Q: How can a binder grip a surface where acidic side chains, which are costly to strip of water, lie among aromatic and aliphatic ones? The target is a putative sensory transduction regulator from Alphaproteobacteria, and the binder is a nanobody, both numbered sequentially.

Target: MKALSFALVAAFLPLPALAQTIGNSTAEAPLIKASAPEDVASEMQRLGYRAQLTTDNVGDPQIKSAAGGSNFLVWFYDCQDGNECGSIQFSVGFDTPSGLDLAVANEWNQQNRYGKAHLDDERDPYVQMDIAINGGMSPELFADNLKLWEDIVARFKQHIDW

Starting binder: EVQLLESGGGLVQPGGSLRLSCAASGRTFNTYAMAWFRQAPGKERELVSEILHNGNINYADSVKGRFTISRDNSKNTLYLQMNSLKPEDTAVYYCNALTKGPGRISDYWGQGTLVTVSS

Structure prediction before any mutation:
Amino acid sequence: MKALSFALVAAFLPLPALAQTIGNSTAEAPLIKASAPEDVASEMQRLGYRAQLTTDNVGDPQIKSAAGGSNFLVWFYDCQDGNECGSIQFSVGFDTPSGLDLAVANEWNQQNRYGKAHLDDERDPYVQMDIAINGGMSPELFADNLKLWEDIVARFKQHIDW
Amino acid sequence: EVQLLESGGGLVQPGGSLRLSCAASGRTFNTYAMAWFRQAPGKERELVSEILHNGNINYADSVKGRFTISRDNSKNTLYLQMNSLKPEDTAVYYCNALTKGPGRISDYWGQGTLVTVSS
């Protein structure tokens, strides 16, 4: 009789703590924030992308990465002295021998919902994707945006005949 | 594209004062920093002072307490008030704007204005 009170009932009723340990750890994964650039780089690495955290020429965070067979940069914006950044942009440019026709960029923008294209002053093409991080992004949504970006890069390279 | 036009240079005696102006025009809304640089004959161009977009100001040690940088955003104009001028302040003074646009950081330079400090 005393064995029942010991082992079976009291020991296995920490349901709140047990459920809290299992459910909460998966449901409460940290948000990805532009204010934590090391966390952005670490999450990119966890997802299988190269991510080297560095700084740009004005002292804001920057990440060097690769996707879709090309090197790209993650730019950070809305920063205060290189800190407390509010948003990020994925950006890639292609150094073409003679530049492209402006119509190439316009055709991309007409045909695609994501990834804005432009040509620089040498008429070299760029494609960029801004990510509005309003107080953070779930790891799953961040992964979806990286997958979308990888597809954009691959499709843009085909579009510009790269 | 940002265009920068300096003015206010000239000949002044040691201990005198000058005020340099730099009028900025074009796409100035992405300006991260504005600065004054100078280049004396036979020397490398050096930073004199800068204003960051957040209002933070830096001075070269050689000009602290003598020079004052300021900005009038309503006129898109950068100023350098130079007091207690010395012969070693003789240089061409350049205005610089550093912009951070979407996926790009760019430098813009004015043509410079000559400051000569001599008796």

A: Burying charged or polar groups generally calls for partners to replace that water. Every structure and outcome here is a computed estimate, not a measurement. Initially, the binder's CDR3 meets target Asp56, Val58, Asp60, Trp75 and Tyr77, among others, while CDR2 hydrogen-bonds to target Asp81. Each design mutates the template, the best binder so far.

Q: Suppose Pro102Asn were present in CDR3. Would this be a poorer binder?

A: No, it is predicted to be about as good, and the template stays. Backbone hydrogen bonds to target Tyr77, Gln89 and Gln128 disappear. Asn102 meets target His118, and binder Arg27 and Arg104 pair with target Asp121 and Asp120, perhaps compensating.

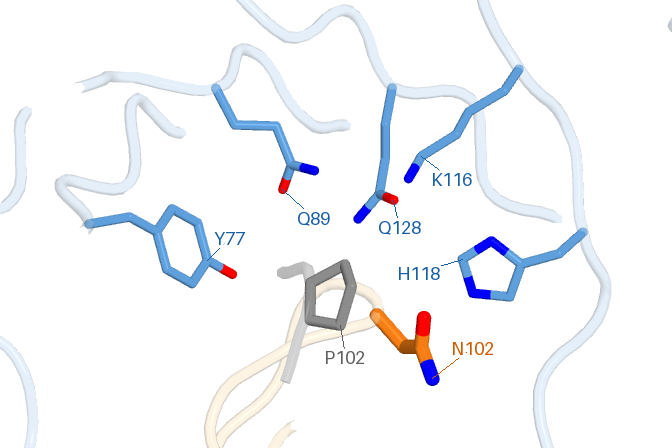
Pro102Asn, with the old side chain gray, the new orange, and target residues including His118 and Gln128 blue. Each close-up shows one of several predicted models, with close polar atoms joined by dashes; some don't hold up in repeat predictions, and the text doesn't count them.

Q: Is complex formation favoured or disfavoured by Lys100Ile in CDR3?

A: Strongly disfavoured, the prediction says. Lys100 forms salt bridges with target Asp56 and Asp60 and hydrogen-bonds to the Phe76 backbone. Isoleucine's side chain can do neither, a likely cause, though no reliable pose emerges.

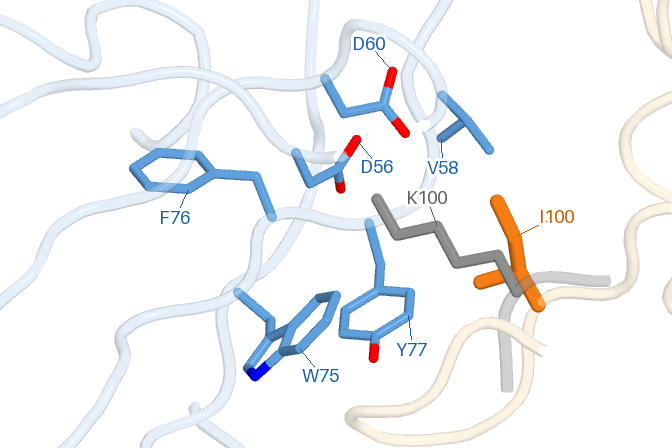
Lys100Ile overlaid on the template's pose, near target Asp56, Asp60 and Phe76.

Q: If CDR2 carried His53Arg, would binding get stronger?

A: Yes, predicted binding strengthens, and this becomes the template. Histidine only grazes target Cys79, whereas arginine pairs with Asp60, rests against Val58 and shares a backbone hydrogen bond with it. Binder Ala33, Leu52 and Asn54 also gain contacts with target Val58 or Gly59.

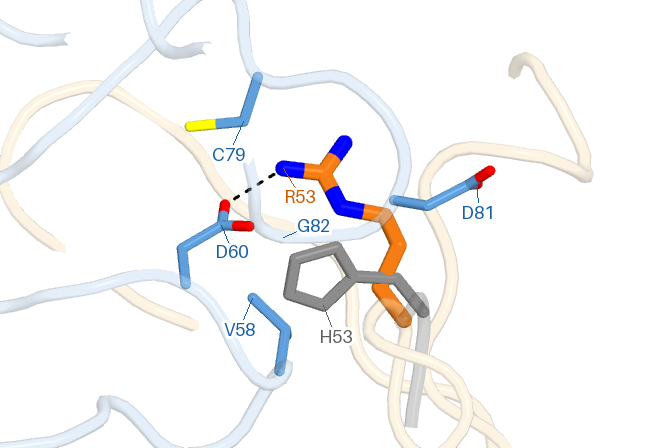
His53Arg near target Val58 and Asp60, with the old binder overlaid on the new pose.

Q: Suppose Gly103Pro were introduced into CDR3. What would happen to binding?

A: It is expected to weaken. Glycine's backbone hydrogen-bonds to target Tyr77 and Gln89. Proline, rigid and lacking an amide hydrogen, touches target His118 instead, and binder Gly101 and Pro102 lose their hydrogen bonds too.

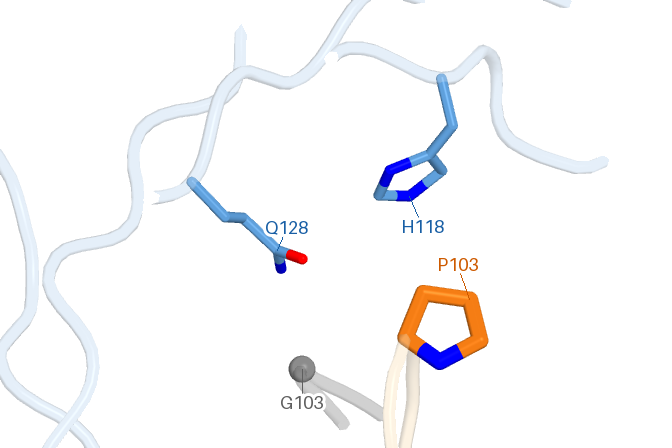
Gly103Pro near target His118 and Gln128, with the old binder overlaid on the new pose.

Q: Does Arg53Tyr favour or disfavour the complex?

A: It disfavours the modelled complex. Tyrosine hydrogen-bonds to the target Asp81 backbone but gives up Val58 and Asp60, and its neighbours release target Gly59. The ring may not fit where arginine lies.

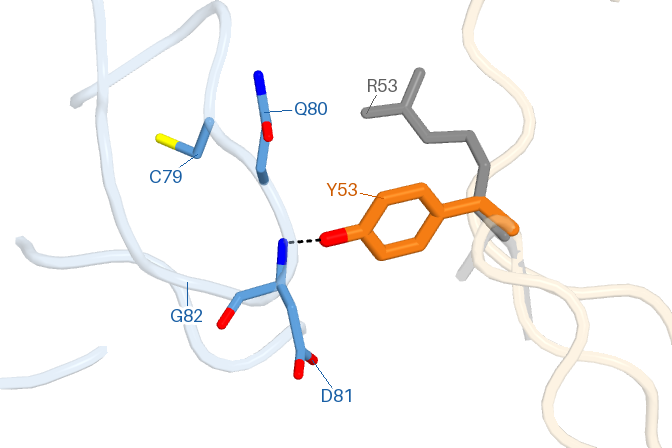
Arg53Tyr near target Asp81, with the old binder overlaid on the new pose.

Q: Would Arg53Lys make binding stronger?

A: No, predicted binding weakens instead. Lysine merely brushes target Asp81, and CDR2 again loses its contacts with target Gly59 and Asp60. Positive charge alone is apparently insufficient.

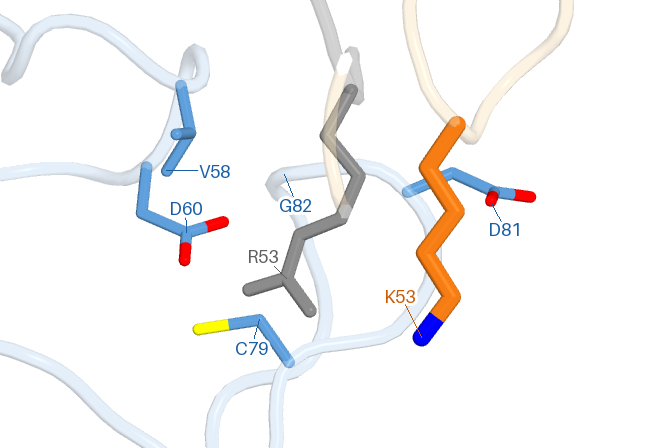
Arg53Lys near target Val58, Asp60 and Asp81.

Q: Suppose Lys100Arg were introduced. What would happen?

A: Binding is predicted to weaken greatly, with no trustworthy pose to inspect. Lysine's compact ammonium group may fit among target Asp56, Asp60 and the Phe76 backbone in a way that a broad guanidinium cannot.

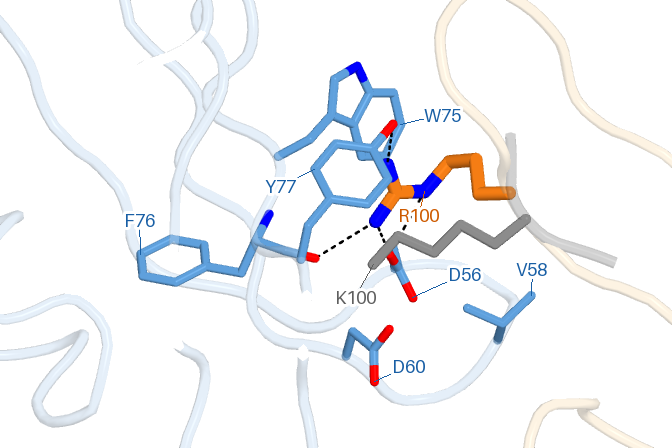
Lys100Arg near target Asp56, Asp60 and Phe76.

Q: With Leu98Val in CDR3, would this become a poorer binder?

A: Yes, a poorer one in the prediction. Leucine lies against target Asn57 and Val58, while the shorter valine reaches only Val58. Binder Ile105 also loses contact with target Asp56 and Val58, suggesting that the two positions support each other.

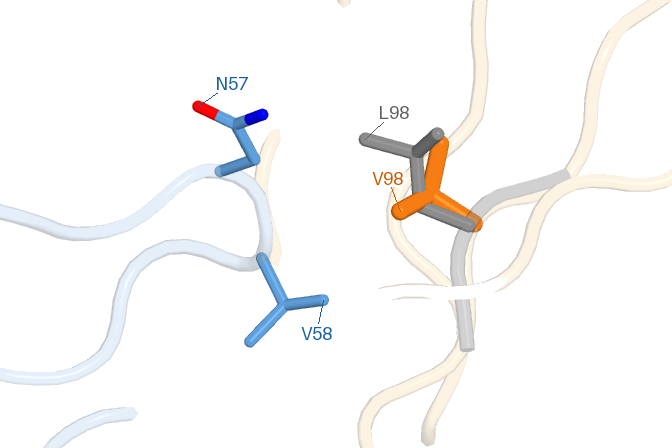
Leu98Val near target Asn57 and Val58.

Q: Is complex formation favoured or disfavoured by Ile105Tyr in CDR3?

A: Favoured, as computed, and it joins Arg53 in the template. Tyrosine gives up target Asp56, keeps the packing against Asn57, Val58 and Trp75, and adds a hydrogen bond to the Asn57 backbone. A ring with a polar tip seems to suit this mixed patch.

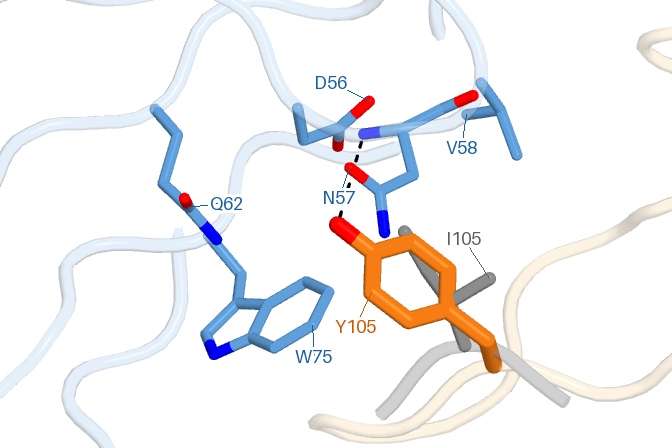
Ile105Tyr near target Asn57, Val58 and Trp75.

Q: If the binder carried Leu98Lys, would binding get stronger?

A: No, predicted binding stays about the same, and leucine is kept. Lysine also touches target Asn57 and Val58, its long hydrocarbon stem probably standing in for leucine.

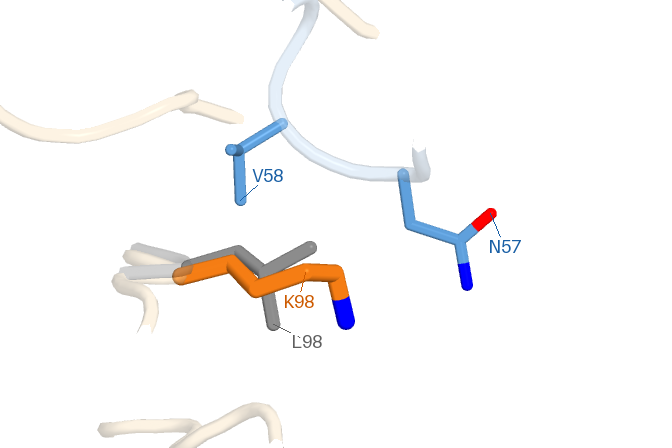
Leu98Lys near target Asn57 and Val58.

Q: Suppose Pro102Ala and Gly103Asp were introduced together. What would happen?

A: Binding is expected to weaken. Ala102 keeps the backbone bond to target Gln128 and adds one to Tyr77, but Asp103 trades target Tyr77 and Gln89 for His118. A new salt bridge from binder Arg104 to target Asp121 apparently falls short. Neither mutation can be blamed separately.

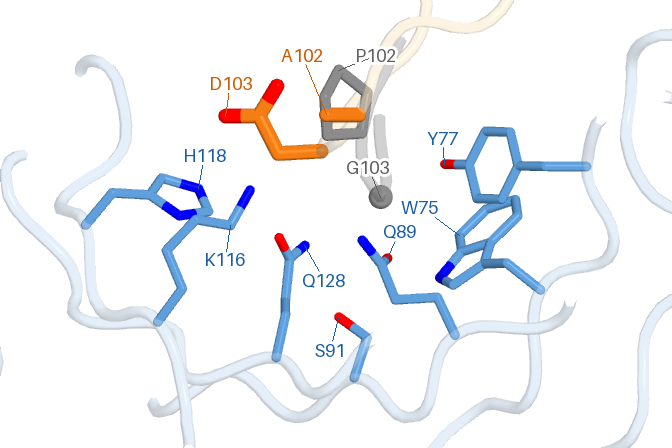
Pro102Ala and Gly103Asp near target Tyr77, Gln89, His118 and Gln128.

Q: Suppose Gly101Met were present in CDR3. Would the binder be poorer?

A: Yes, far poorer by prediction. The backbone bond to target Tyr77 survives, so the contacts do not explain it. The loop may need a shape that glycine adopts more easily.

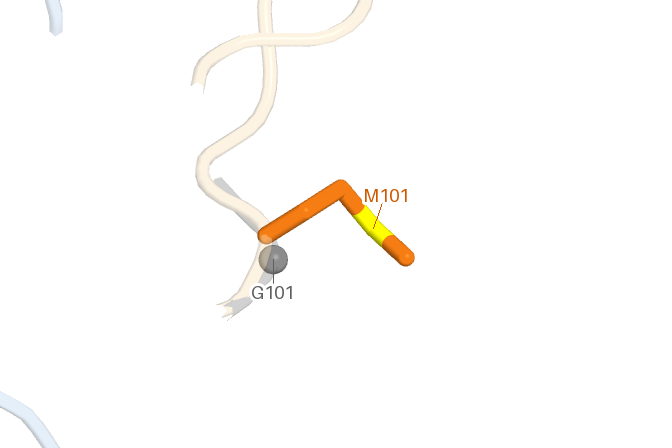
Gly101Met, with no target residue close enough to draw.

Q: Is the complex favoured or disfavoured by Gly103Asn?

A: Disfavoured in the prediction. Like aspartate, asparagine exchanges the backbone bonds to target Tyr77 and Gln89 for contact with His118, while binder Arg104 pairs with target Asp121. Since asparagine is neutral, losing glycine seems to matter more than charge.

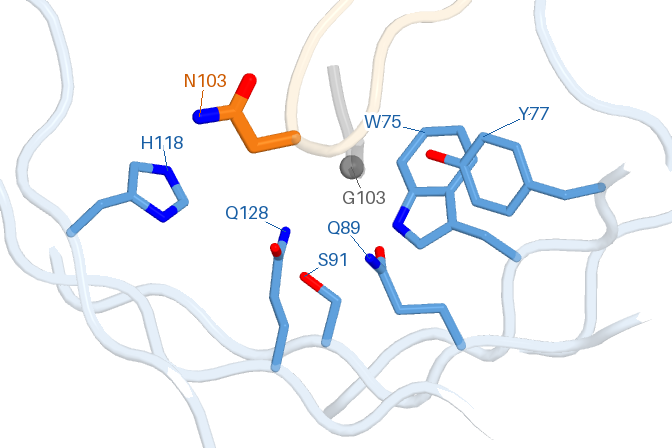
Gly103Asn near target Tyr77, Gln89 and His118.

Q: If the binder carried Leu98Phe and Tyr105Ser, would it bind more strongly?

A: No, modelled binding weakens sharply. Phe98 retains target Val58 but loses Asn57, and Ser105 makes no lasting contact. Binder residues 101 to 103 also lose hydrogen bonds to target Tyr77 and Gln128, despite some new packing nearby. Removing the tyrosine ring plausibly contributes, but the two effects cannot be separated.

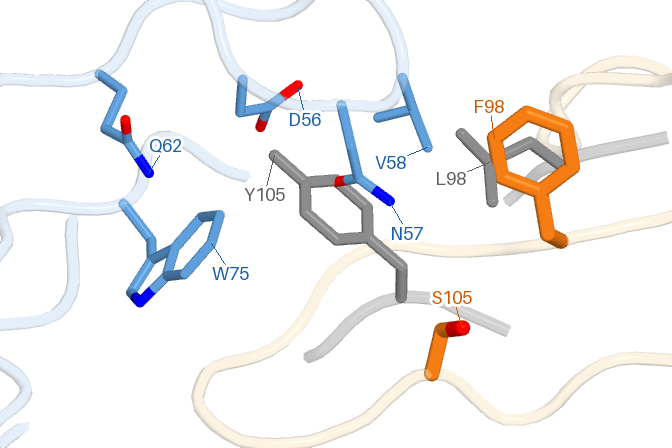
Leu98Phe and Tyr105Ser near target Asn57, Val58 and Trp75.

Q: What would happen with Phe29Ser in CDR1?

A: Predicted binding falls greatly. Phe29 has no stable target contact, whereas Ser29 and binder Arg27 and Asn30 all engage target Asp78. Meanwhile, binder Ala33, Leu52 and Arg53 lose contacts with target Val58 or Gly59. Phenylalanine may brace the loops from within.

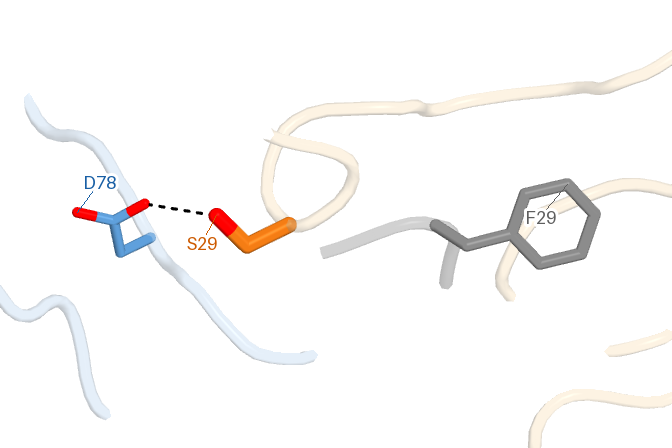
Phe29Ser near target Asp78, with the old binder overlaid on the new pose.

Q: Would Gly103Glu make this a poorer binder?

A: Yes, it is predicted to be poorer. Glutamate loses the backbone bonds to target Tyr77 and Gln89 and lies against His118 and Asp120, where nearby target Asp121 may repel it.

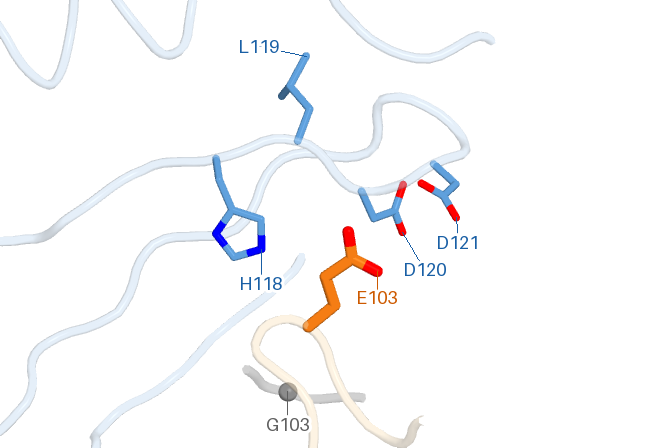
Gly103Glu near target His118, Asp120 and Asp121, with the old binder overlaid on the new pose.

Q: Is complex formation favoured or disfavoured by Arg53Ser together with Asp107Ser in CDR3?

A: Favoured, as modelled, and both enter the template. Ser53 keeps the backbone pairing with target Val58, adds another hydrogen bond to that backbone, and replaces the Asp60 salt bridge with a hydrogen bond. Position 107 has no steady contact before or after, though shedding negative charge could help against an acidic target. Either mutation could be responsible.

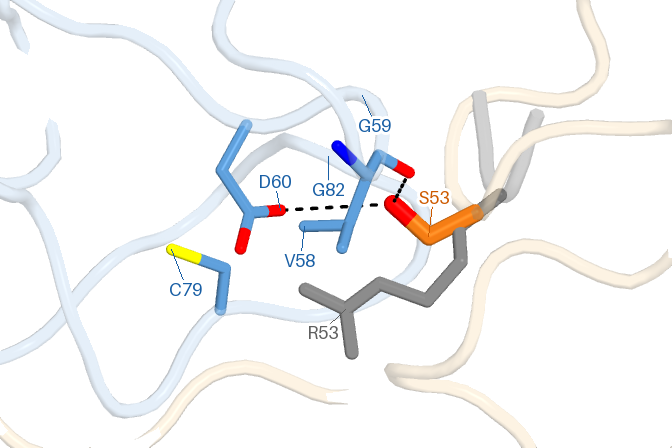
Arg53Ser near target Val58, Gly59 and Asp60.

Q: If this template carried Pro102Asn, would binding get stronger?

A: No, it is predicted to weaken greatly. Proline's backbone hydrogen-bonds to target Gln128, but the variant yields no dependable pose, so the cause is uncertain. The same mutation is tolerated in the starting binder, suggesting that its effect depends on the surrounding sequence.

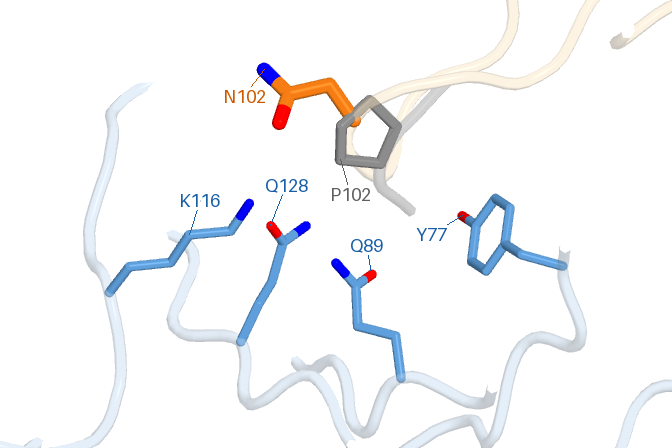
Pro102Asn overlaid on the template's pose, near target Tyr77, Gln89 and Gln128.

Q: Which design comes out best overall?

A: The one carrying His53Ser, Ile105Tyr and Asp107Ser. It is predicted to be far better than the start, and its interface is modelled with confidence.

Final binder: EVQLLESGGGLVQPGGSLRLSCAASGRTFNTYAMAWFRQAPGKERELVSEILSNGNINYADSVKGRFTISRDNSKNTLYLQMNSLKPEDTAVYYCNALTKGPGRYSSYWGQGTLVTVSS

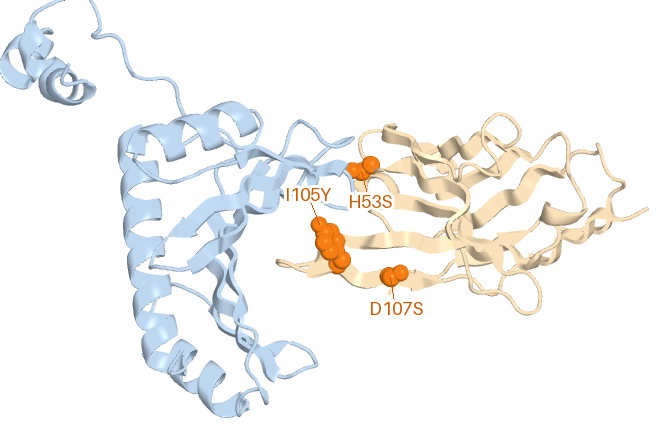
The whole final complex, with the target pale blue, the binder pale orange and the side chains that differ from the start as orange spheres.

Q: What does this target want from a binder?

A: The predictions favour lysine at binder position 100, meeting target Asp56 and Asp60, followed by Gly101, Pro102 and Gly103, whose backbone bonds to target Tyr77, Gln89 and Gln128. Around target Asn57 and Val58, they favour tyrosine at 105 and a side chain with the reach of leucine or lysine at 98. Position 53 does best when it engages both the target Val58 backbone and Asp60, as arginine does, and as serine does in the design that also carries Ser107.

They argue against replacing Lys100, even with arginine, adding side chains at 101 or 103, shortening 98, or putting lysine or tyrosine at 53. They also favour keeping Pro102 and Phe29, although the latter has no steady contact with the target. New contacts with target Asp78 or His118 bring no predicted gain when existing ones are lost in exchange.